Engineer: The target is tubulin--tyrosine ligase, possibly just one domain of it: MLHFCLLYNRSWVLLDTNYNIYLFREGVLRTASESYNADDLDATLGHLTNHCLQLELSPNFGAYEEGNEMFYDEFNRYLWKKSFVTMETAIIPQIKEIIKKCLSIVKERICTSCLGYQSFQLFGFDFMLDDDLKIWLLEINGAPACAQKLLPDLARSLVQTAIDPIYPPSDPGGRGENWFNRIT

The starting minibinder is: MFFDLDKRSDDPEEALKLLRDLLNEVEESDDDDDDDEYELEVFVIFPPKGPDGDDVPAVVTARVRRVS

The predicted pose of the binder on its target:
Amino acid sequence: MLHFCLLYNRSWVLLDTNYNIYLFREGVLRTASESYNADDLDATLGHLTNHCLQLELSPNFGAYEEGNEMFYDEFNRYLWKKSFVTMETAIIPQIKEIIKKCLSIVKERICTSCLGYQSFQLFGFDFMLDDDLKIWLLEINGAPACAQKLLPDLARSLVQTAIDPIYPPSDPGGRGENWFNRIT
Amino acid sequence: MFFDLDKRSDDPEEALKLLRDLLNEVEESDDDDDDDEYELEVFVIFPPKGPDGDDVPAVVTARVRRVS
């Protein structure tokens, strides 16, 4: 029996009123709390080509464990030592494609000619990263959790991305850098 | 920290000002415990004109709630 160590990723995603999609600069990675049988996982991953699978192989998958959480700079050091890649070169491109595919369907349905809604919403996208550095979508959350460490940057970036273009601030004084990057 | 904004407004600009004020308070909150975790729900809808050409109220939902 072969066992794999899987990683969970949380990414924050904003869909704005013009249906542009933004990916937050930082994210979280956590180790999965249990191993998987390689044969079972391989069969499941073969069916994940459409990017919409809920993972049902383990009741403890994705369980939070204190101290197992890391951000992209630490994970990049691991990736570089292991495979000479980074989040940006090997992982983020896959994440972007899945996010765009999932949210393009929402854009088409919201923009029905008879209703014409304009909206913006913050999402949390949960992914699994396997040992081959392949990304799989697990879940999309409309009220994502966020650690206090990132919360100020996330809140600032929401204002700068979703509000300021529509309604500029009265005080032009610099706040911090905008951490949302447009991916569309 | 807890914020709860669930507002319908005939004035979309006022709704966005309320949301900005809430998010600015979130950014400025001074919390030394980086292990605390919060749900952050943010979603806004600007509906189209109503059947008679009337403006329909904007909907603003923003909620910040500690979960751990």

Analyst: The structures and changes in binding described here are all computed predictions, not measurements.

Engineer: The starting binder is our reference. What happens if we give it the mutations E27→I/V42→S?

Analyst: The pair is predicted to be very damaging, and the model cannot place the binder reliably. In the reference, helix residue E27 forms salt bridges with target R156 and R175, which isoleucine cannot make. V42 hydrogen-bonds through its backbone to target L122, and serine is less suited to a strand. Either change could be responsible.

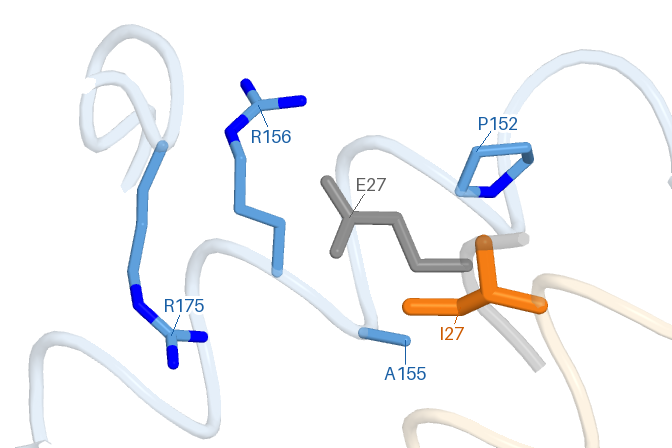
E27→I is shown near target P152, A155, R156 and R175, with the old side chain gray, the new one orange and target residues blue. Throughout, dashed lines are the polar contacts of just the one model drawn; a bond that most other predictions lack is treated as absent in the text.

Engineer: How does R20→K/V44→E fare?

Analyst: It scores far below the reference, with no dependable binding arrangement. On the helix, R20 normally forms a salt bridge with target D164 and a hydrogen bond to the backbone of target Y167. Lysine keeps the charge but offers fewer hydrogen-bonding options. On the strand, E44 would put a charge where valine meets the target's hydrophobic F120. Both are plausible costs.

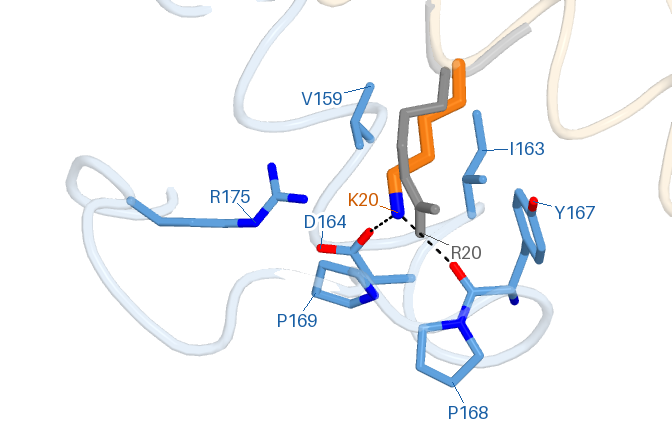
R20→K is shown with target residues including I163, D164, Y167 and P169.

Engineer: And D36→L/E37→K?

Analyst: These are predicted to be tolerated, with no real gain, so the reference stays. Loop residue 36 keeps its backbone hydrogen bond to target Q148. At the start of the strand, K37 trades contact with target A145 for A147 and forms a salt bridge with target E69. It also approaches the target's positive R30, so attraction and repulsion may cancel.

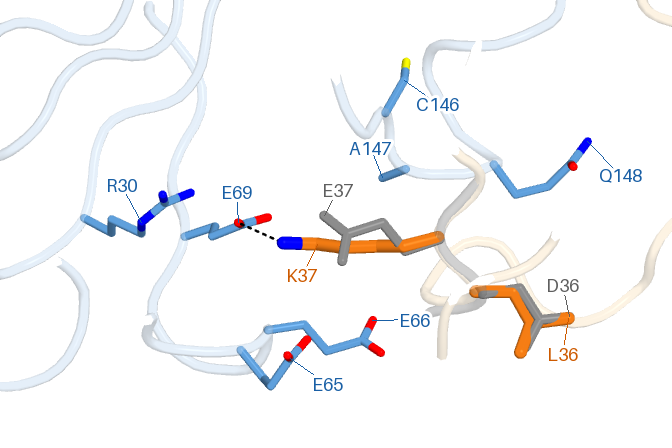
D36→L/E37→K is shown with target residues including R30, E69, A147 and Q148.

Engineer: What about L16→H/L19→M, both on the helix?

Analyst: The modelled interface deteriorates. L16 sits against target F120, I163 and I166, whereas histidine touches I163 and Y167. M19 retains leucine's contacts with target F120 and I163, though some contacts elsewhere disappear. A polar ring in this hydrophobic patch is the likelier problem, but it is not tested alone.

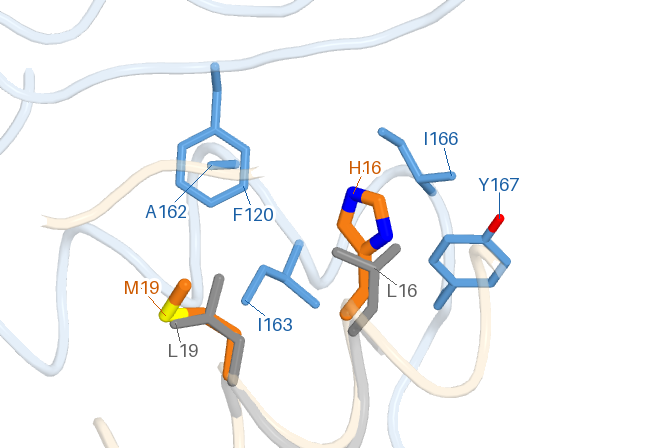
L16→H/L19→M is shown with target residues including F120, I163, I166 and Y167.

Engineer: What does D35→E/F46→Y do?

Analyst: This candidate underperforms in silico. Loop residue 35 goes from no stable contact to merely grazing target E66. At the strand's end, Y46 still touches target T17 and keeps the backbone bond to target Q118, but no longer nestles against that residue. Binder L16 and P48 also lose contacts. The added hydroxyl may fit poorly, though E35 could contribute.

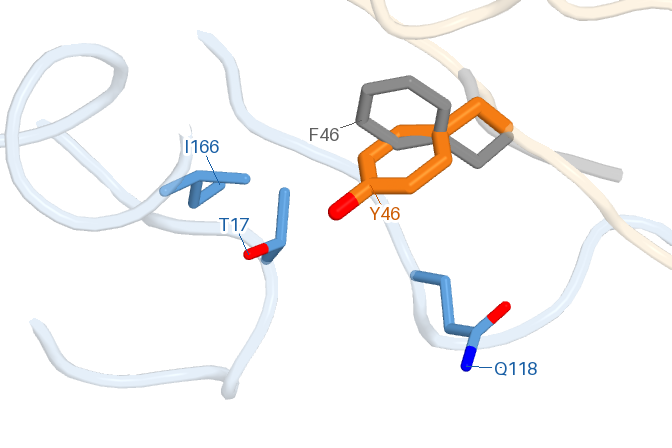
F46→Y is shown beside target T17, Q118 and I166.

Engineer: How about K17→A/E28→R on the helix?

Analyst: It scores level with the reference and is not kept. A17 still touches target Y167 but lacks lysine's hydrogen bond to it. Reversing the charge at 28 removes a salt bridge with target R175. Neither polar interaction appears essential.

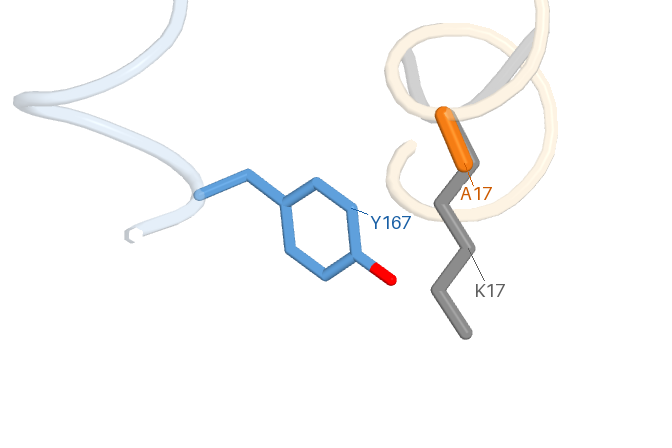
K17→A is shown beside target Y167.

Engineer: What is the outcome for E13→L/L40→A?

Analyst: They are predicted to be damaging. Helix residue 13 touches target Y167 either way. On the strand, A40 keeps the backbone bond to target P144 but loses leucine's contacts with target L122, L151 and L154. Binder V64 now reaches target L151, yet the shorter side chain at 40 probably leaves this leucine cluster underfilled.

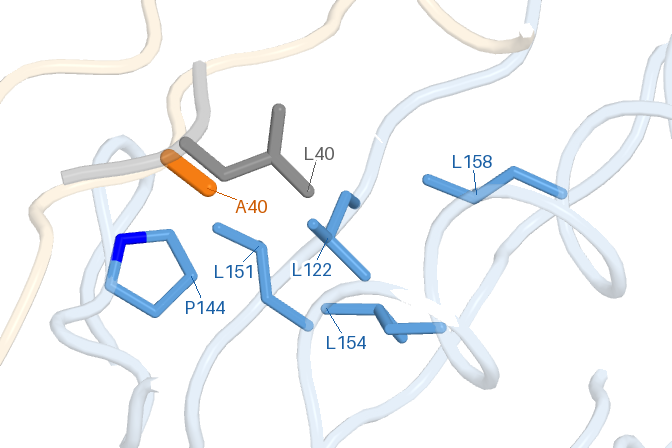
L40→A is shown with target L122, P144, L151, L154 and L158.

Engineer: And L23→A/E37→S?

Analyst: The candidate underperforms badly in silico, and its position on the target becomes uncertain. In the reference, L23 extends from the helix to target A155, L158 and V159, while E37 lies against target A145. Since position 37 accepted lysine, I suspect the loss of hydrophobic bulk at 23, though serine is not cleared.

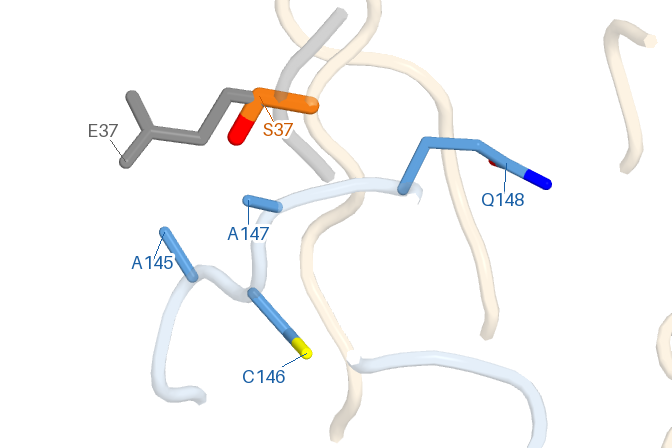
E37→S is shown with target A145, C146, A147 and Q148.

Engineer: How does R20→I/D33→Y compare?

Analyst: The modelled interface deteriorates sharply. I20 still touches target I163, but the salt bridge to target D164, the hydrogen bond to target Y167 and the contacts with target Y167 and P169 are gone. Loop residue 33 only skims target Q148 before and after. That points to arginine's long reach and polar tip as the important loss.

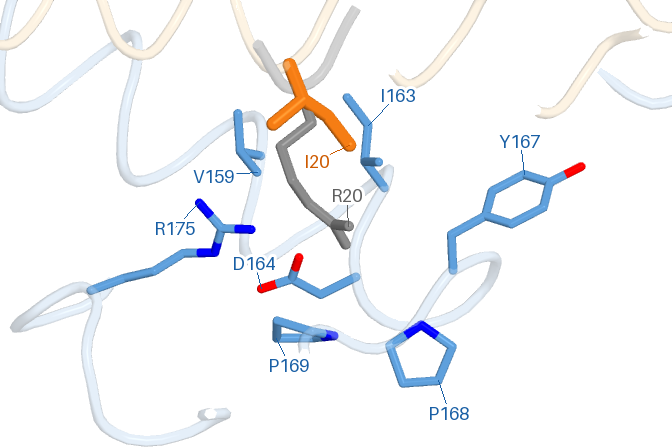
R20→I is shown with target residues including I163, D164, Y167 and P169.

Engineer: What about Y38→F/V44→A, both on the strand?

Analyst: This pair is predicted to be advantageous and becomes the reference. F38 keeps tyrosine's backbone bond to target C146 and its contacts with target Q148 and L151. A44 still touches target F120 and bonds to its backbone. Binder F46 now reaches that ring too, perhaps because alanine leaves more room. Otherwise the contacts explain little, and neither mutation can be credited separately.

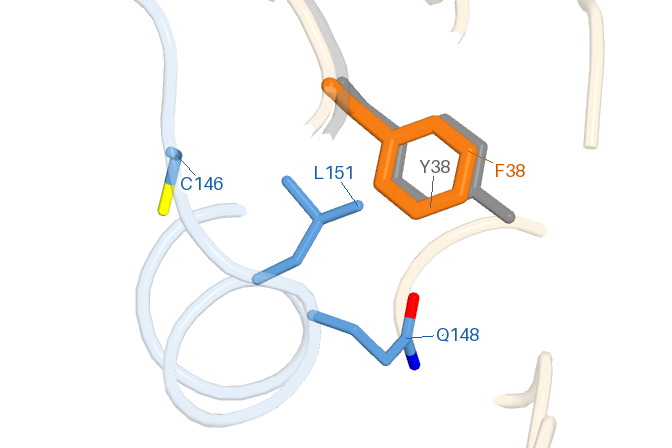
Y38→F is shown beside target C146, Q148 and L151.

Engineer: On that reference, what does L19→F/E27→I do?

Analyst: It scores far lower. F19 keeps contact with target I163 but loses target F120, suggesting the rigid ring fits less well than leucine. I27 lies against target P152, A155 and R156, but cannot form the salt bridge to that arginine. Both candidates with I27 fare very poorly, which hints that the charge matters, although each carries another mutation.

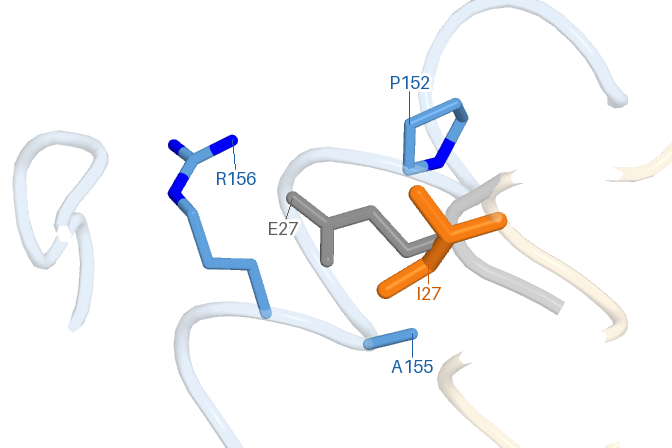
E27→I is shown beside target P152, A155 and R156.

Engineer: And E39→F/F46→H?

Analyst: These are predicted to be highly damaging. On the strand, F39 settles against target A145, which glutamate only brushed. However, H46 makes just glancing contact with target T17, Q118 and F120, where phenylalanine fitted closely, and the backbone bond to target Q118 disappears. The smaller, more polar ring probably secures the strand's end less well.

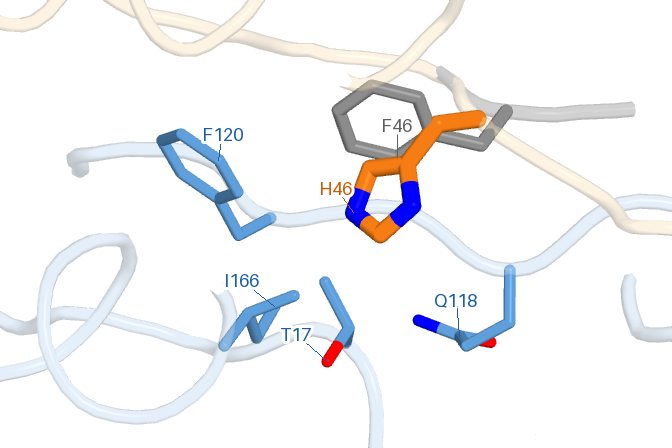
F46→H is shown with target T17, Q118, F120 and I166.

Engineer: What happens with F46→P/P48→K?

Analyst: The candidate falls far below the reference in silico. Proline has no backbone NH to donate and no aromatic ring. Residue 46 loses its bond to target Q118 and its former contacts, touching target S119 instead. In the following loop, K48 gives up proline's contacts with target G116 and Y117, and binder I45 also leaves that tyrosine. This end of the interface seems to loosen, possibly through both mutations.

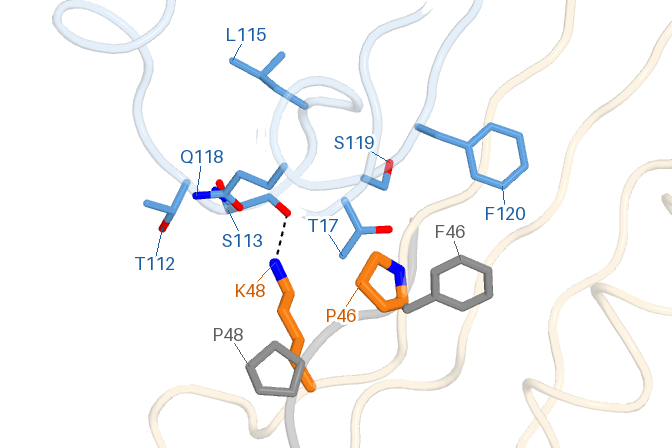
F46→P/P48→K is shown with target residues including T17, Q118, S119 and F120.

Engineer: How does F43→Y/I45→S fare on the strand?

Analyst: The modelled interface holds about steady, so the reference stands. Y43 rests against target Q121 as phenylalanine did. S45 replaces isoleucine's nonpolar contact with target Y117 by a hydrogen bond. These positions apparently have room for polar groups.

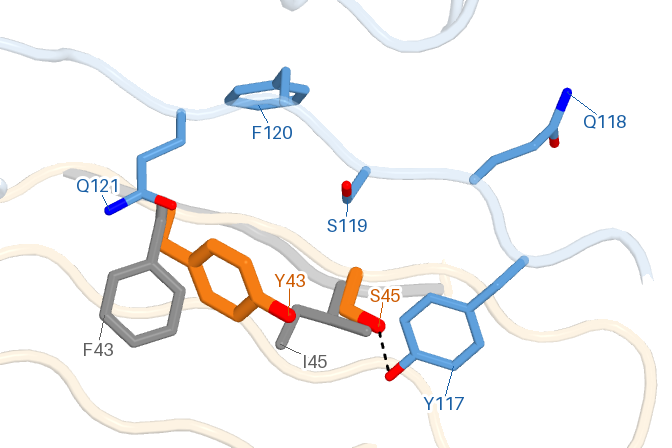
F43→Y/I45→S is shown with target residues including Y117 and Q121.

Engineer: What about D30→V/D36→G, in the loop between helix and strand?

Analyst: This candidate outperforms the reference in silico and replaces it. Binder D30 had no lasting target contact, whereas V30 meets target Q148, L151 and P152. G36 preserves the backbone bond to target Q148, and binder D31 gains a backbone hydrogen bond to the same residue, though binder L40 loses target L151. Valine plausibly extends the hydrophobic surface while glycine may help the loop settle, but their effects are not separated.

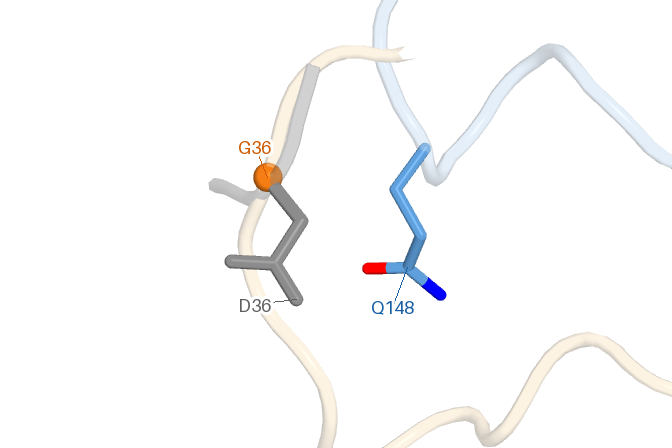
D36→G is shown beside target Q148.

Engineer: Which design is best overall?

Analyst: That last candidate, which carries D30→V/D36→G/Y38→F/V44→A. It scores above the starting design, and its interface is predicted with confidence. Its sequence is: MFFDLDKRSDDPEEALKLLRDLLNEVEESVDDDDDGEFELEVFAIFPPKGPDGDDVPAVVTARVRRVS

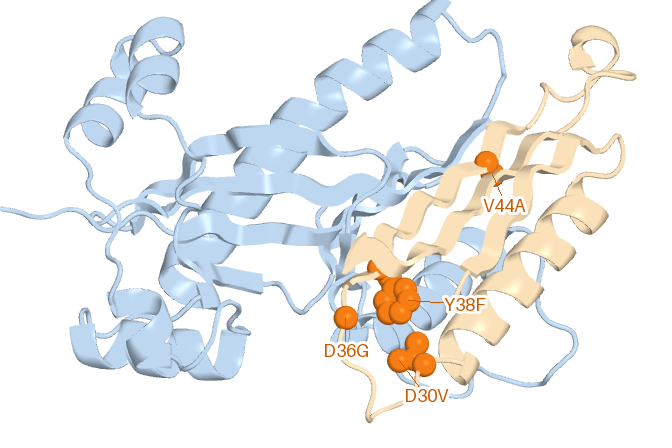
The final complex is shown with the target pale blue, the binder pale orange and side chains that differ from the start as orange spheres.

Engineer: So what does this target want from a binder?

Analyst: The predictions favor a helix and a strand covering its hydrophobic surface together. Because mutations come in pairs, individual preferences are inferences.

On the binder's helix, they favor leucines at 16, 19 and 23, facing the target patch around F120, V159 and I163. Alongside belong arginine at 20 for target D164 and Y167, and glutamate at 27 for target R156.

On the strand, they favor backbone hydrogen bonds to target Q118, F120, L122, P144 and C146, with leucine at 40 and phenylalanine at 46 as anchors. The best design adds phenylalanine at 38, a small nonpolar residue at 44, and valine at 30 with glycine at 36 in the loop. Binder positions 17, 28, 43 and 45 look more forgiving.

The predictions weigh against shrinking the leucine anchors, placing polar or charged groups against target F120, interrupting the strand with proline, or trading the salt bridges at binder positions 20 and 27 for nonpolar contact.